The target is a TfoX N-terminal domain-containing protein from unclassified Acidobacteriota, possibly just one domain of it: MKPKKKAAKTKSKRPKMPKWFPVDDEMKELSAMLEKEVSDWPGVSKRPMFGYQGLYRDGAIFAALPRSRAMKSPRSLMFKFASMSSELLDSAKKDSRIDTISGVPGPGWFLFEMDDASAMQSALGWLGRAYEAAPK

The starting binder is a nanobody, numbered sequentially along its chain: QVQLQESGGGLVQAGGSLRLSCKASGITVRFYVMTWYRQAPGKERELVALITTRDNTLTVDSVKGRFTISRDNVQNTVYLEMNNLKPEDTAVYYCNALSAPRFLDYWGQGTQVTVSS

The site is mostly helical. One stretch of the target supplies M33, K36, E37 and D40, with W41 in the loop just beyond, and another runs from A117 through M120, Q121 and L124 to E132. The nanobody meets it with all three CDRs and some framework. Every structure and outcome here is computed, so experiments could tell a different story.

The first mutant, T52N/T53Y in CDR2, is predicted to be very harmful. In the starting design, T53 packs against the target's E37 and hydrogen-bonds to it, including through the backbone, while T52 only grazes M33 and E37. The mutant has no reliable modelled pose. A tyrosine may not fit where threonine sits so snugly, though either substitution could be responsible.

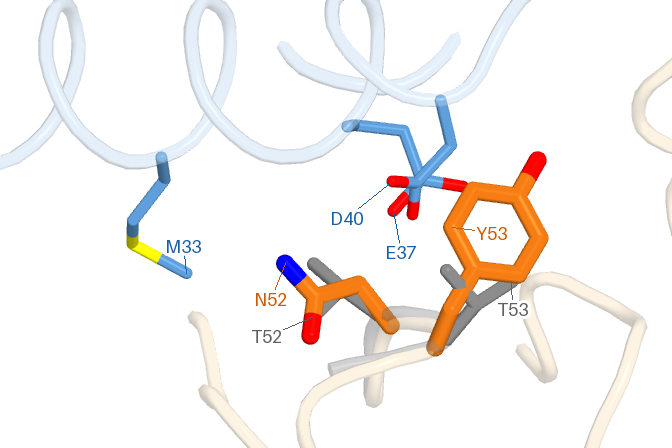
T52N/T53Y overlaid on the starting pose near target M33, E37 and D40, with old side chains gray, new ones orange and target residues blue. Only one of the repeated predictions is pictured each time, with dashes for its possible hydrogen bonds; the discussion ignores those that don't recur across predictions.

L98D, in CDR3, is strongly disfavored by the calculation. The leucine rests against the target's Q121, and with aspartate the model finds no convincing complex. The likely cost is putting a charge where it would have to shed water.

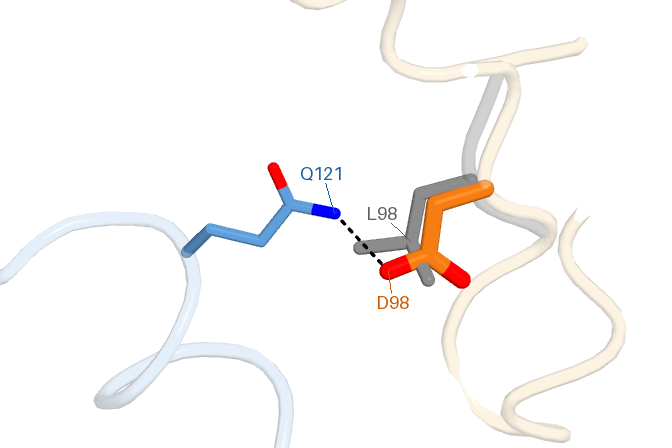
L98D beside target Q121.

With V33W/A100Y, the modelled interaction gets weaker. In CDR1, tryptophan keeps valine's contacts with target E37 and L124, reaches L34 and M120, and hydrogen-bonds to E37. In CDR3, tyrosine packs on W41 as alanine did. But the binder's P101 loses both W41 and Y131, suggesting that the added bulk displaces the loop.

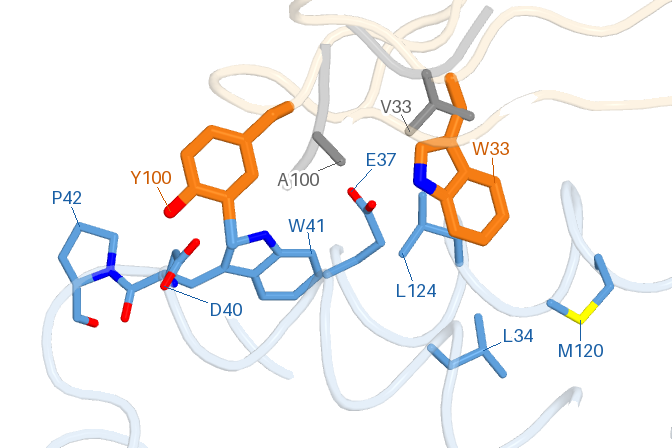
V33W/A100Y among target L34, E37, W41, M120 and L124.

V33L/T52Y underperforms badly in silico. Both side chains grow, one where valine fits against target E37 and L124, the other where threonine skims M33 and E37. Crowding is plausible, but there is no trustworthy pose to check it against.

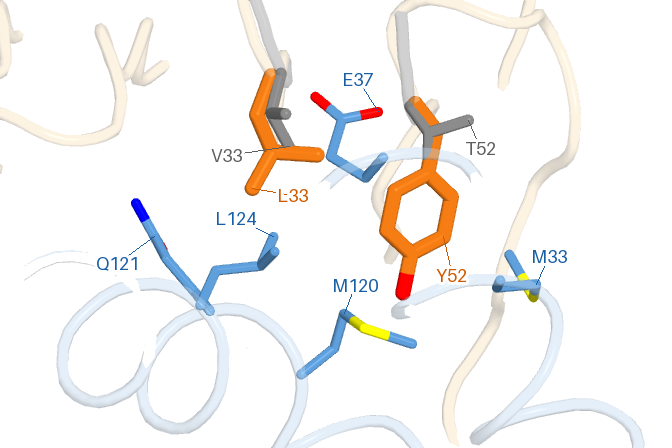
V33L/T52Y superimposed on the starting pose, with target M33, E37 and L124.

L50K, in CDR2, is predicted to do great harm. Leucine here packs on the target's M120, and the lysine version cannot be placed with confidence. A charged amine is probably a poor neighbor for that nonpolar surface.

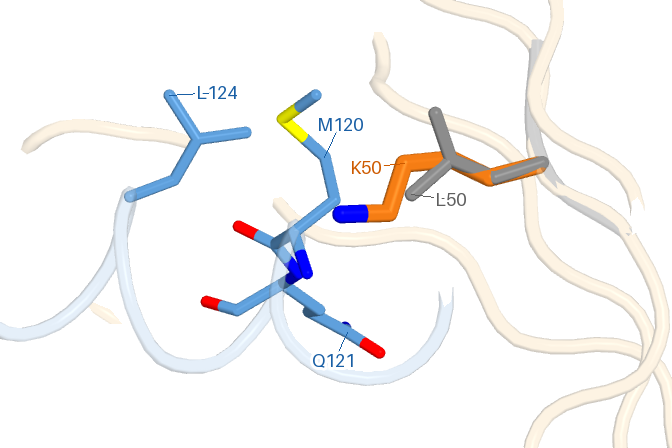
L50K placed on the starting pose near target M120, Q121 and L124.

R54Q/N56L, in CDR2, is favored by the calculation and becomes the current lead. Arginine's salt bridge to target D40 gives way to a glutamine hydrogen bond, plus packing on K36. Leucine keeps asparagine's contact with M33 and also reaches K36, while the binder's L98 slips away from Q121. Removing a positive charge near K36 may help, as may a greasier partner for M33, but the two effects are not separated.

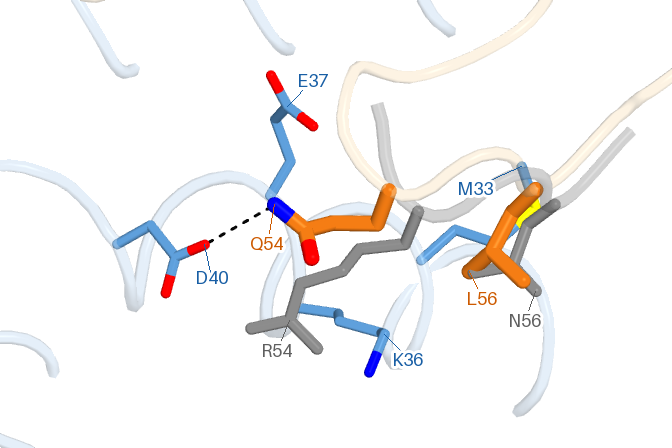
R54Q/N56L alongside target M33, K36 and D40.

For L58F/N96H, the modelled interaction gets much weaker. In CDR2, phenylalanine retains leucine's contacts with target L30, M33 and A117 but loses M120. In CDR3, histidine preserves asparagine's hydrogen bond to Q121 and adds packing. These modest changes do not explain so large a drop.

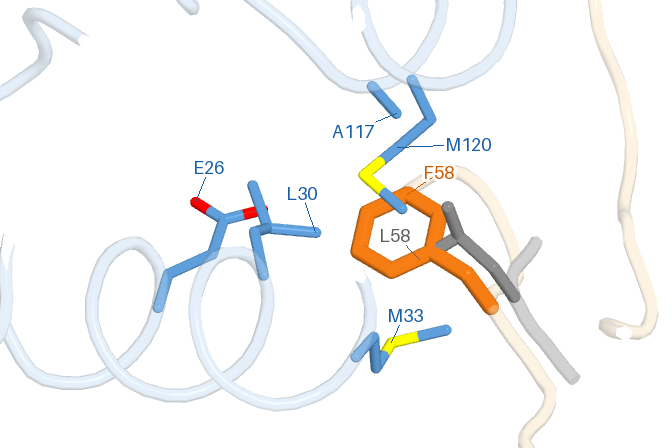
L58F against target L30, M33, A117 and M120.

A100S/F103W, in CDR3, is predicted to be harmless but no help, so the lead stands. Serine stays on target W41 and adds hydrogen bonds to it and E37. Tryptophan covers G128 as well as phenylalanine's G125 and R129. Elsewhere, the binder's L98 regains Q121 and its L58 loses M33. New hydrogen bonds may only repay the cost of taking polar groups out of water.

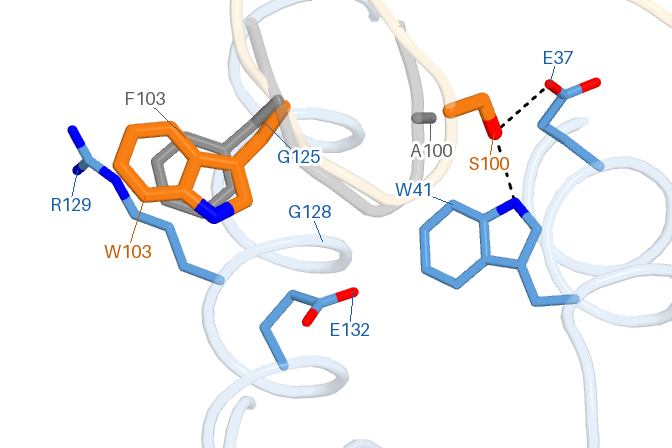
A100S/F103W with target E37, W41, G125, G128 and R129.

L98D/R102H, also in CDR3, underperforms the current lead in silico. The old side chains make only glancing contact, whereas aspartate hydrogen-bonds to target Q121 and histidine to E132. Both mutants carrying D98 have lost ground, which suggests that a hydrogen bond does not make up for the charge there.

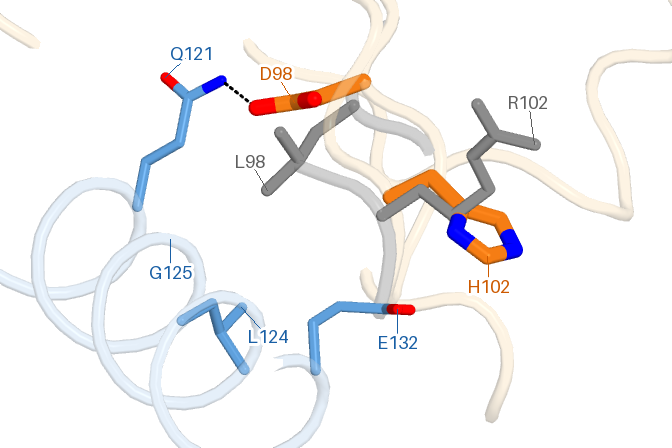
L98D/R102H near target Q121, L124, G125 and E132.

Q54N leaves the modelled interaction essentially unchanged and is not kept. The shorter amide still packs on target K36 and hydrogen-bonds to D40, so either length seems to serve.

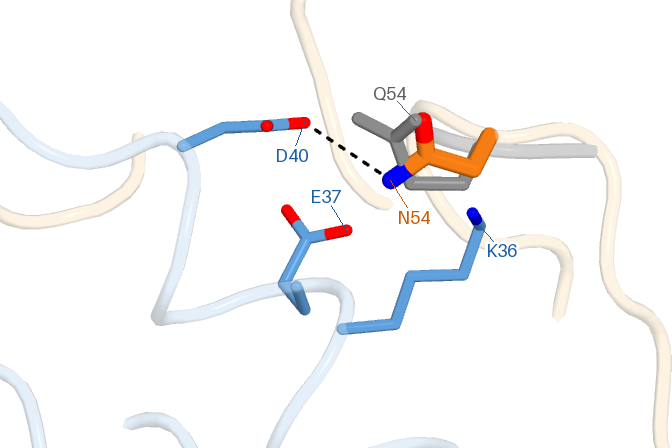
Q54N next to target K36 and D40.

The calculation is indifferent to T57N/L58M in CDR2, and the lead stays. Position 57 only brushes target M33 with either side chain. Methionine gives up leucine's contact with L30 but holds M33, A117 and M120, hinting that L30 is dispensable.

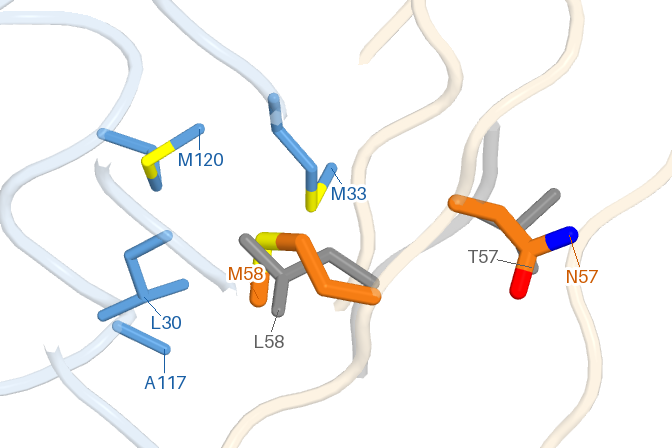
T57N/L58M by target L30, M33, A117 and M120.

T35Y/L50Y is heavily disfavored by the calculation. In the lead, CDR1's T35 lies at the edge of target Q121, and L50 packs on M120 and Q121. No credible pose emerges with the tyrosines, perhaps because there is no room for their rings in the middle of the interface.

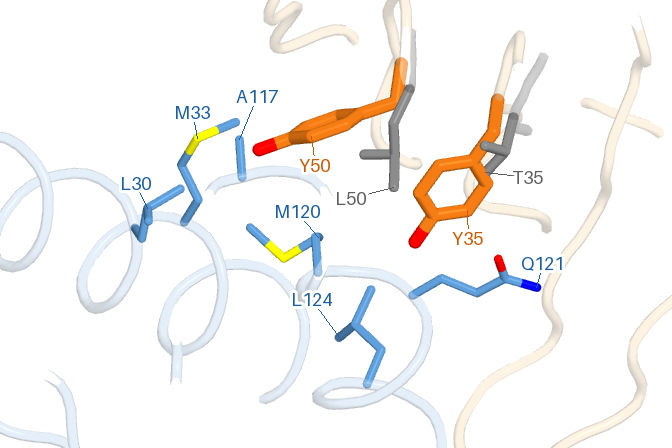
T35Y/L50Y with target M120, Q121 and L124.

P101A, in CDR3, is predicted to be helpful and joins R54Q/N56L in the current lead. Alanine touches target W41 and Y131 just as proline did. The gains appear nearby, where the binder's L98 now packs on Q121 and its A100 on L124. Releasing proline's backbone constraint probably lets the loop settle against the helix.

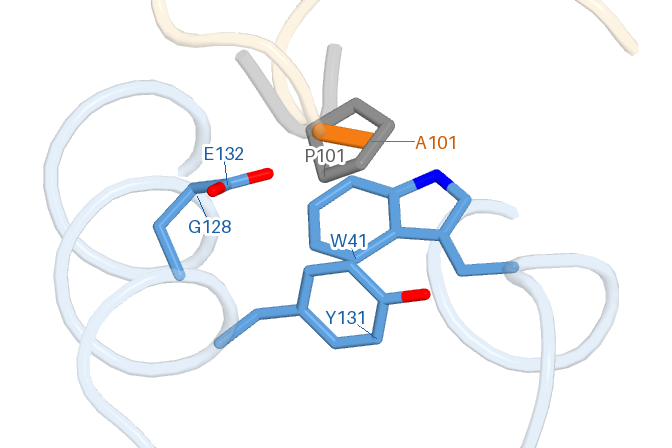
P101A facing target W41 and Y131.

L58A/F103L outperforms that design in silico, and both substitutions are carried forward. Alanine keeps only target M33, giving up A117 and M120. Leucine at 103 keeps R129 and trades G125 for G128 and E132. The binder's D61 also comes close to the like-charged E26 again, as it was at the start. Smaller side chains may let the surfaces seat better, but the contacts give no clear reason, and neither substitution can be credited alone.

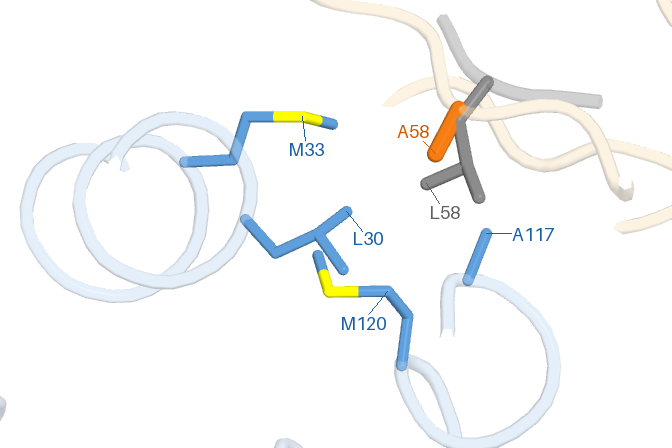
L58A near target L30, M33, A117 and M120.

L56N/A101S is neutral in the calculation and is not adopted. Asparagine packs on target M33 as leucine does, and serine keeps alanine's contacts with W41 and Y131. This suggests that position 56 need not be hydrophobic and that 101 accepts either small residue.

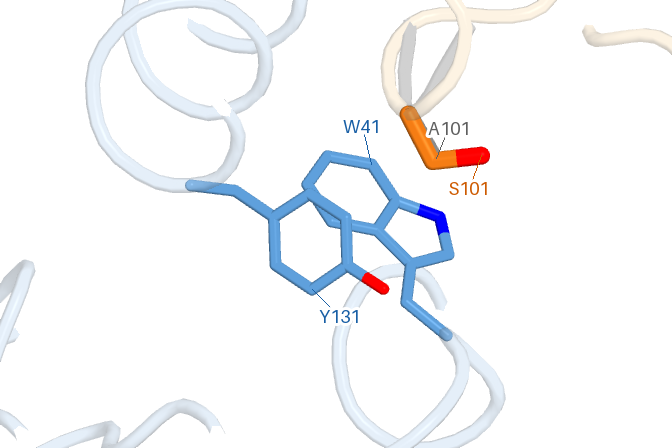
A101S beside target W41 and Y131.

The best design overall carries R54Q/N56L/L58A/P101A/F103L. It has a confidently modelled interface and is predicted to bind far better than the start: QVQLQESGGGLVQAGGSLRLSCKASGITVRFYVMTWYRQAPGKERELVALITTQDLTATVDSVKGRFTISRDNVQNTVYLEMNNLKPEDTAVYYCNALSAARLLDYWGQGTQVTVSS

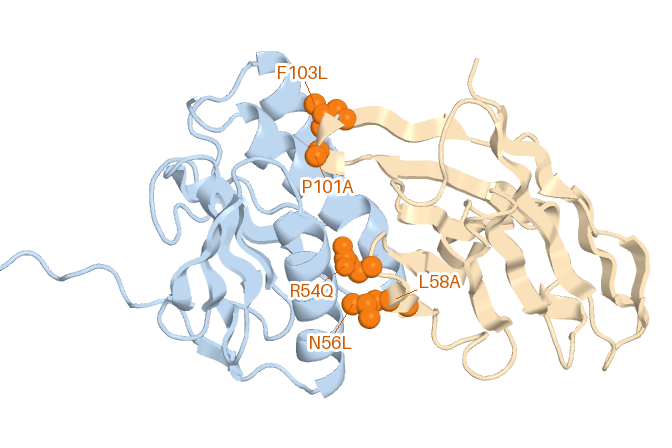
The final complex, with the target pale blue, the binder pale orange and side chains that differ from the start as orange spheres.

Against this target, the predictions favor compact nonpolar side chains over the patch around M120, Q121 and L124, supplied by the binder's V33, L50 and L98. Polar contacts frame that patch: binder T53 bonds to target E37, binder Y37 and N96 to Q121, and a neutral amide at 54 to D40. Near target W41 and Y131, the calculation prefers small residues at binder 100 and 101, with alanine ahead of proline at 101. Alanine at 58 paired with leucine at 103 is also favored, while 56 takes leucine or asparagine.

The things to avoid, as modelled, are lysine at 50 and aspartate at 98. Larger rings at 33, 35, 50, 52, 53, 58, 96 and 100 are suspect too, though each was tried only alongside another substitution. Extra contacts alone do not bring a predicted gain here, and every improvement includes making a side chain smaller.